# A helical minibinder against a bacterial XRE family transcriptional regulator

The starting design was a 72-residue minibinder that laid two helices and nearby loops against a bacterial XRE family transcriptional regulator.

Target sequence: MDKKAKATPQELQVWIEARRRHLLSDAHVQMAREMGLNPRKLGKIDNHRQEPWKMPLPDFIEDLYFKRFGRERPEVVMSIEERAKRAEKKRAERKAARRARRAQATTEPPGE

Starting binder: QERTPAEIRALLKRFPGNLKNKKSLLAAIRTGRDAGFGFKDDEEKEAAMEELEEDIARFQKRQRLLRAKLAQ

In silico complex, binder last:
């Protein structure tokens, strides 16, 4: 069962707003998503003023990512917008392939 | 994924500030100059020191690994 993020329009918008609000890069957003962080709860993490031993959110994301994966950044960085665009393109390609199969089945060309 | 030397240097540029902040906070707690931190008890204070020590060690390890990549 594939639990990889399907970017619904609502999910995309929440992450776009979180990126904007917290001044995150596309790499930071991807790291946060790979770690399963909740974009609505990032403000609780970015609260170093009340807990001065805590670090700013971008540094926290990088540190946590290193703790979990042993590397500083993902191998490939893709913005959430680009990811959604590629998913849409893949969906359109599958639809076209299904349509082509149905058209081929109804006309049944001689075998080649 | 291999980063360019410029990307590694940019990442390393943020480490001195983070390390200095963590070390200063740890030193303040260790010397009893932790007014304003609001620790409830000694266990909370000890937990904060352990977290800072772990953070410092981890940032130092990251520095070593990143600097080693620049030397390649």
């Amino acid at each position: 069962m594939d639990k990889k993020a399907k970017a619904t329009p609502q999910e995309l918008q929440v992450w776009i707003e979180a990126r904007r609000r917290h001044l995150l890069s596309d790499a930071h957003v991807q790291m946060a998503r790979e770690m399963g962080l909740n974009p609505r709860k990032l403000g609780k993490i970015d609260n170093h003023r009340q807990e001065p031993w805590k670090m700013p959110l971008p540094d926290f994301i990088e540190d946590l990512y290193f703790k979990r994966f042993g590397r500083e950044r993902p191998e490939v960085v893709m913005s959430i917008e680009e990811r959604a665009k590629r998913a849409e393109k893949k969906r359109a390609e599958r639809k076209a392939a299904r349509r082509a199969r149905r058209a081929q089945a109804t006309t049944e060309p001689p075998g080649e | 994924q291999e980063r360019t030397p410029a990307e590694i240097r940019a990442l390393l540029k943020r480490f001195p500030g983070n390390l200095k902040n963590k070390k200063s906070l740890l030193a303040a707690i260790r010397t009893g100059r932790d007014a304003g931190f609001g620790f409830k008890d000694d266990e909370e204070k000890e937990a904060a020191m352990e977290e800072l020590e772990e953070d410092i060690a981890r940032f130092q390890k990251r520095q070593r690994l990143l600097r080693a990549k620049l030397a390649q």

The binder's first helix reached target Trp53, Met55, Asp59 and Glu62, while its second crossed target Asp63, Phe66, Lys67 and Glu72. The connecting loop rested on target Pro52 and Trp53, and the N-terminal tail lay beside target Arg73 and Glu75. All structures and outcomes here are model predictions, untested by experiment.

Each design was made from, and compared with, the best binder so far, called the reference.

## The two helical faces

The design p.Leu19Ala + p.Lys22Met scored below the start. In the first helix, binder Lys22 had hydrogen-bonded to the backbone of target Trp53 and leaned on target Met55, whereas binder Leu19 had no consistent contact. The variant could not be placed reliably. Methionine cannot donate that hydrogen bond, but either mutation could have been responsible.

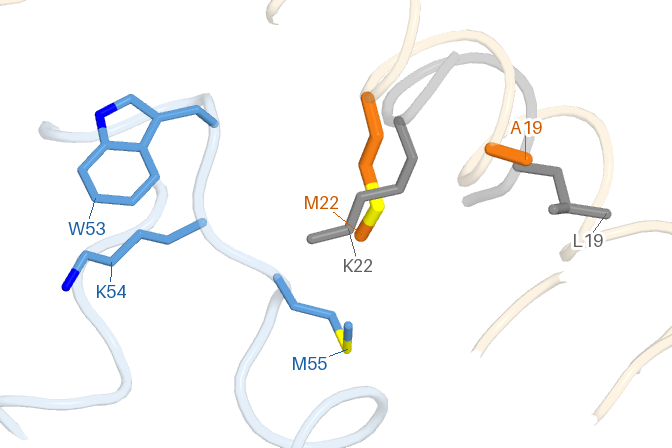
Binder p.Leu19Ala + p.Lys22Met near target Trp53, Lys54 and Met55, with old side chains gray, new ones orange and target residues blue. Only one of the repeated predictions is pictured each time, with dashes for its possible hydrogen bonds; only those that persist from model to model count as bonds in the text.

With p.Arg58Asn, predicted affinity fell. From the second helix, binder Arg58 had lain against target Asp63, Phe66 and Lys67, forming a salt bridge with the aspartate. Short, neutral asparagine probably offered neither the reach nor the charge, although its placement was uncertain.

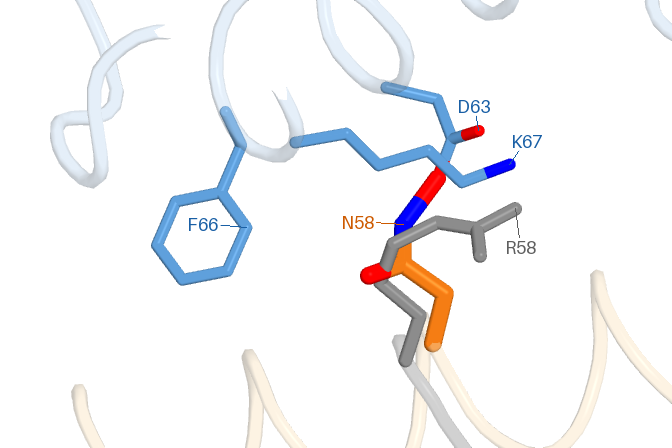
Binder p.Arg58Asn beside target Asp63, Phe66 and Lys67.

The mutation p.Asn18Phe raised predicted affinity sharply and became part of the reference. Binder Asn18, in the first helix, had only grazed target Asp59; phenylalanine settled against target Met55, Pro56 and Asp59. Covering the nonpolar methionine and proline with a ring plausibly drove the gain. Elsewhere, binder Arg3 gained salt bridges to target Glu62 and Glu72, while binder Arg14, Lys22 and Phe37 lost their respective links to target Glu62, the Trp53 backbone and Pro52.

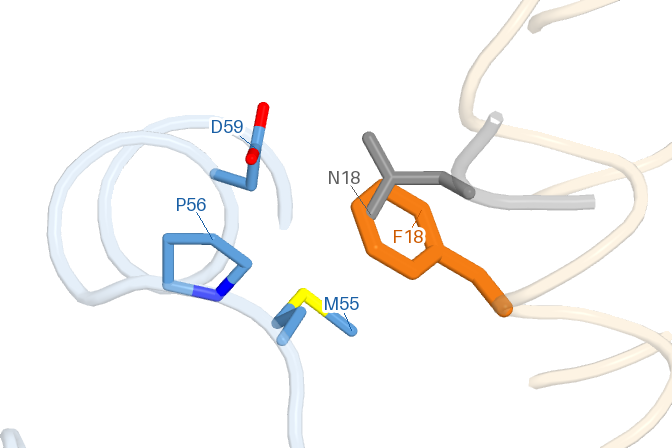
Binder p.Asn18Phe with target Met55, Pro56 and Asp59.

By the model, p.Arg14Trp + p.Leu66Ile was far less likely to bind than this new reference. Binder Arg14 had formed a salt bridge from the first helix to target Asp59, and binder Leu66 had touched target Glu72 from the second. No dependable pose emerged. The lost charge pair was a likely cause, though the mutations were not separated.

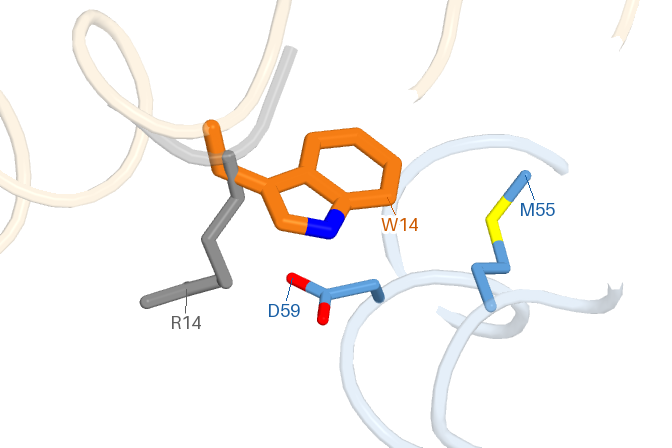
Binder p.Arg14Trp, overlaid on the reference pose, near target Met55 and Asp59.

## The N-terminal tail and the target's Trp53 loop

Next, p.Gln1Ser + p.Leu25Ala scored above the reference, and both mutations were carried forward. Binder Ser1 kept glutamine's backbone hydrogen bond to target Glu75, added hydrogen bonds to target Arg73 and the Pro74 backbone, and touched target Val77. In the first helix, binder Leu25 had lacked steady contact in the reference, whereas Ala25 met target Trp53. Binder Phe37 and Leu52 also regained contact with target Pro52 and Trp53, respectively. Smaller side chains may have allowed a closer fit, but neither could be credited alone.

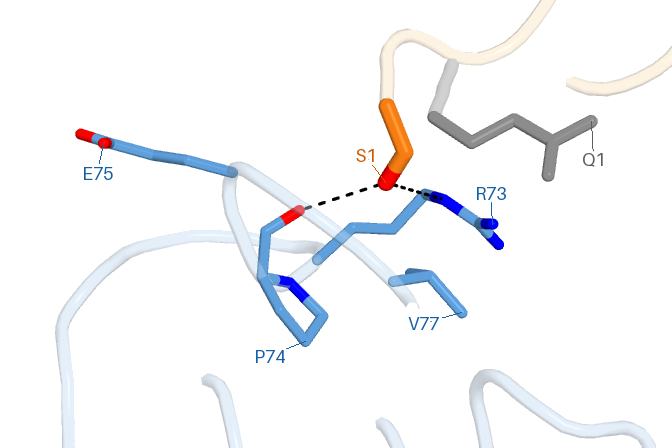
Binder p.Gln1Ser beside target Arg73, Pro74, Glu75 and Val77.

The pair p.Asn21Tyr + p.Arg62Phe was predicted to be very harmful. Binder Asn21 had rested on target Trp53, while binder Arg62, in the second helix, had bridged target Asp63 and Glu72 and contacted target Phe66. The model found no convincing arrangement. Phenylalanine cannot pair with those carboxylates, and the bulkier tyrosine may also have contributed.

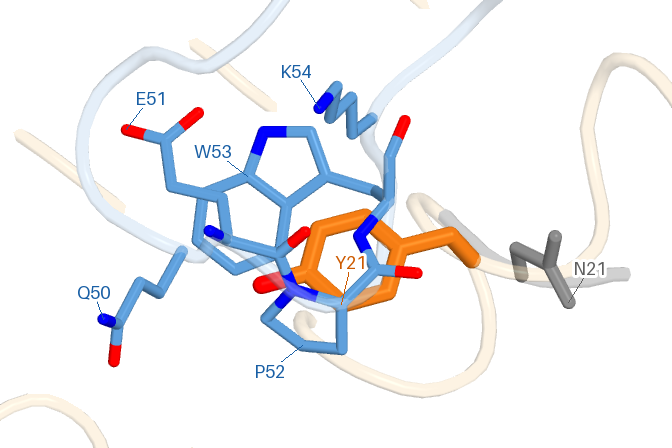
Binder p.Asn21Tyr, superimposed on the reference pose, along target Gln50 through Lys54.

Predicted affinity fell steeply with p.Ser1Tyr + p.Arg58Tyr. These mutations replaced both the binder's hydrogen-bonding serine beside target Arg73 and Pro74 and an arginine paired with target Asp63. Large neutral rings may have suited either site poorly, but the complex was too uncertain to tell.

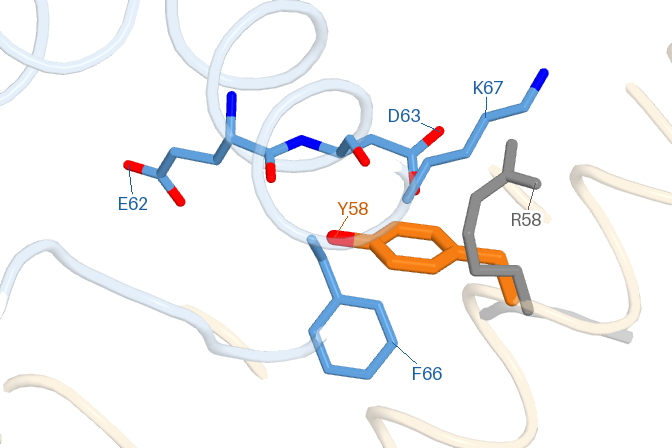
Binder p.Arg58Tyr, overlaid on the reference pose, with target Glu62, Asp63, Phe66 and Lys67.

## The target's acidic helix and adjoining loop

On its own, p.Arg14Met scored far below the reference. Methionine kept a long, flexible side chain but removed the charge that had paired with target Asp59, and no reliable pose remained. This suggested that binder position 14 needed its salt bridge, with length alone insufficient.

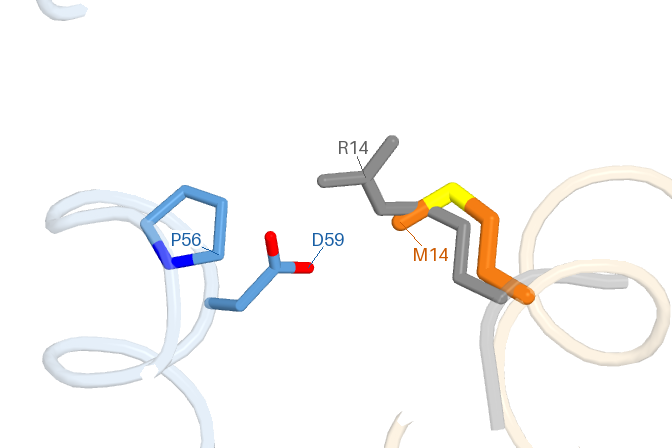
Binder p.Arg14Met, placed on the reference pose, near target Pro56 and Asp59.

The design p.Arg3Gln + p.Arg14Tyr was much less likely to bind, by the model. Binder Arg3 had tied the tail to target Glu62 and Glu72, complementing binder Arg14 at target Asp59. Both replacements can hydrogen-bond, yet the binder found no clear position, consistent with these acids preferring positive partners.

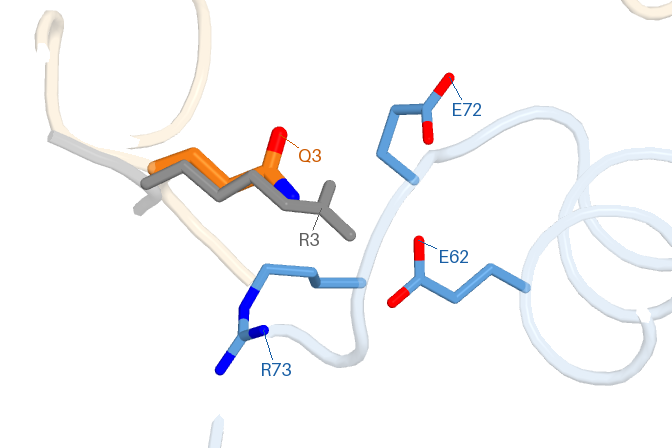
Binder p.Arg3Gln, overlaid on the reference pose, beside target Glu62, Glu72 and Arg73.

For p.Arg58Trp, predicted affinity fell a long way. Tryptophan might in principle pack against target Phe66, as arginine had, but it cannot form the salt bridge to target Asp63. The pose was unresolved, and aromatic bulk seemed a poor substitute for a flexible, charged side chain.

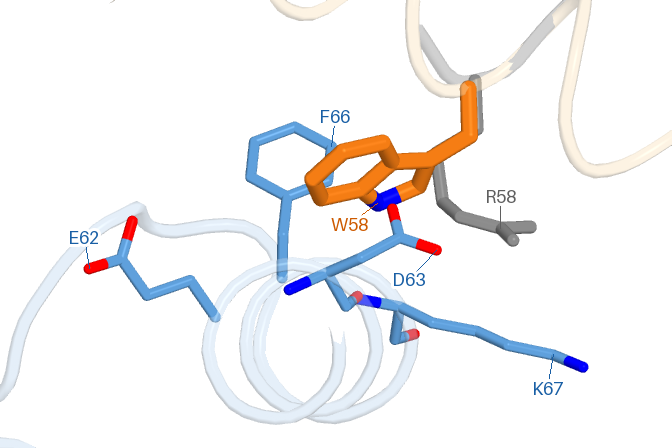
Binder p.Arg58Trp, superimposed on the reference pose, with target Glu62, Asp63, Phe66 and Lys67.

The combination p.Ser1Gly + p.Phe59Asn was predicted to be harmless, scoring about level with the reference, which was retained. Binder Gly1 kept the backbone hydrogen bonds to target Arg73 and Glu75 but lost serine's other contacts. In the second helix, binder Phe59 had packed against target Met55 and Asp63; asparagine hydrogen-bonded to that aspartate instead. Packing on target Asp63 also passed from binder Arg58 to Arg62. Both mutated positions appeared tolerant, although opposing effects could have cancelled.

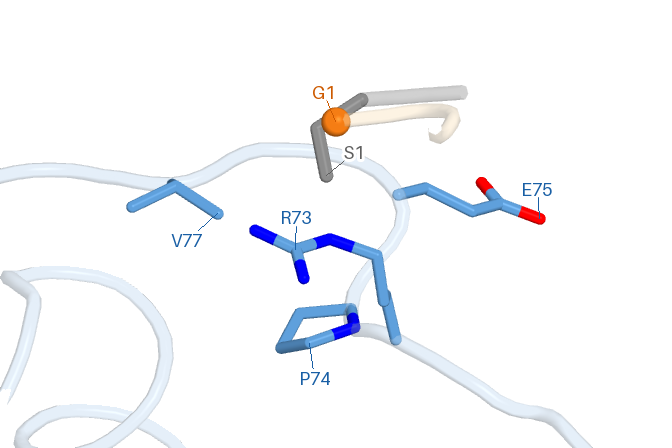
Binder p.Ser1Gly alongside target Arg73, Pro74, Glu75 and Val77.

## Around target Asp63 and Phe66

With p.Glu54Ile + p.Arg58His, the design scored below the reference. Binder Glu54, in the second helix, had only brushed target Lys67, and isoleucine made no lasting contact. Binder His58 still touched target Phe66 and Lys67 but lost the salt bridge to target Asp63, a plausible cost. Binder Lys61 also left target Phe66, and a new salt bridge between binder Asp55 and target Lys67 did not make up the difference.

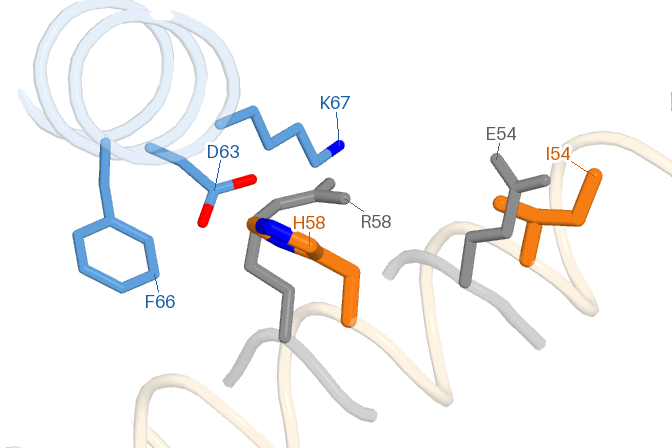
Binder p.Glu54Ile + p.Arg58His near target Asp63, Phe66 and Lys67.

The mutation p.Arg62Lys was predicted to be strongly harmful. It preserved the positive charge, yet the model could no longer place the binder with confidence. Arginine's broad guanidinium group had engaged target Asp63 and Glu72 together, a geometry that lysine's compact amino group probably could not reproduce.

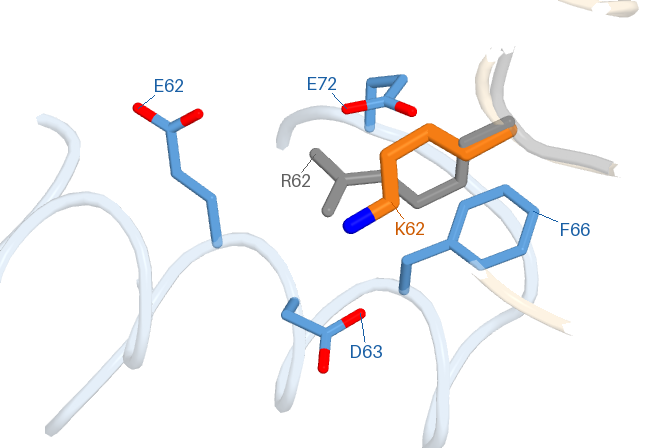
Binder p.Arg62Lys, overlaid on the reference pose, with target Glu62, Asp63, Phe66 and Glu72.

Predicted affinity fell with p.Arg3Asn + p.Arg58Leu. The binder adopted a different pose, with its Asn3 against target Trp53 and its Leu58 against target Arg49. Losing the arginines' salt bridges to target Glu62, Glu72 and Asp63 may have released it from its earlier orientation.

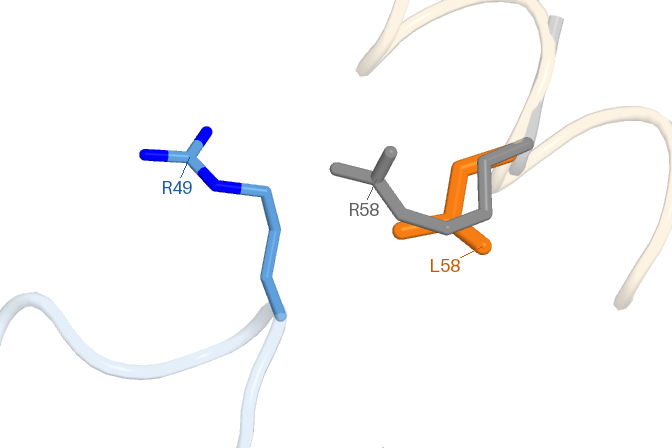
Binder p.Arg58Leu near target Arg49, with the old binder laid onto the new pose.

The design p.Arg3Leu + p.Arg58Lys scored far below the reference. Leucine removed the tail's charge pairing with target Glu62 and Glu72, while lysine kept a positive charge where arginine had met target Asp63. That charge was insufficient to secure a trustworthy pose, though lysine's own effect remained unknown.

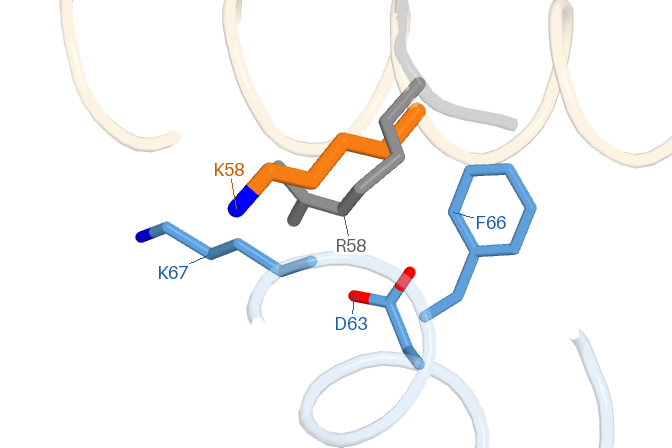
Binder p.Arg58Lys, placed on the reference pose, beside target Asp63, Phe66 and Lys67.

By the model, p.Arg3Trp + p.Arg58Ile made binding far less likely. The pose changed, leaving binder Trp3 just skimming target Trp53 and binder Ile58 resting on target Arg49. These contacts apparently did little to replace the arginines' salt bridges.

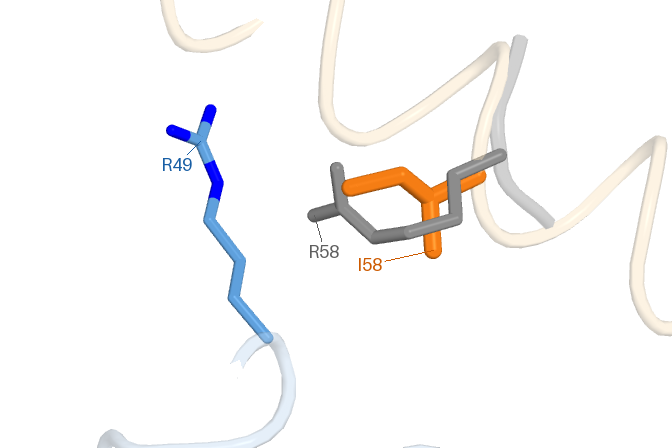
Binder p.Arg58Ile beside target Arg49, with the old binder superimposed on the new pose.

## The interface as a whole

The best design overall carried p.Gln1Ser + p.Asn18Phe + p.Leu25Ala. It scored far above the start and had a confidently predicted interface.

Its sequence: SERTPAEIRALLKRFPGFLKNKKSALAAIRTGRDAGFGFKDDEEKEAAMEELEEDIARFQKRQRLLRAKLAQ

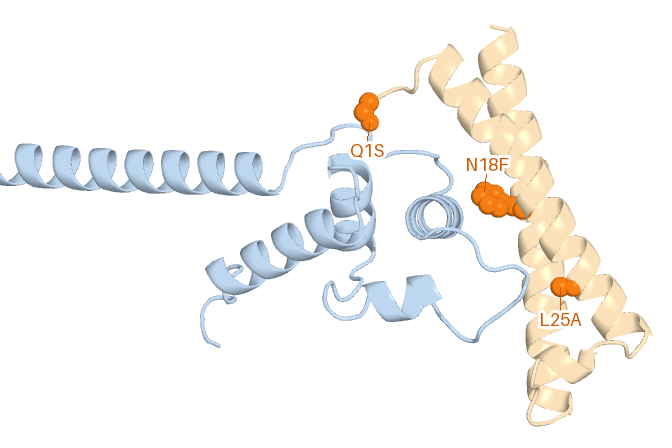
The whole complex, with the target pale blue, the binder pale orange and the side chains from p.Gln1Ser + p.Asn18Phe + p.Leu25Ala as orange spheres.

The predictions favored arginines facing the target's acids: binder Arg14 at target Asp59, binder Arg58 at target Asp63, and binder Arg62 between target Asp63 and Glu72, with the latter two arginines also lying on target Phe66. Binder Arg3, paired with target Glu62 and Glu72, probably belonged with them, although it was never changed alone.

They also favored nonpolar cover beside those charges, most clearly binder Phe18 over target Met55 and Pro56. Small residues at binder positions 1 and 25 helped as a pair, with serine hydrogen-bonding along the target's Arg73 loop and alanine joining binder Phe37 and Leu52 around target Trp53. Binder position 59 appeared more permissive. The changes to avoid were replacing the interface arginines with neutral side chains, whether polar, aliphatic or aromatic, and treating lysine as equivalent to arginine at binder position 62.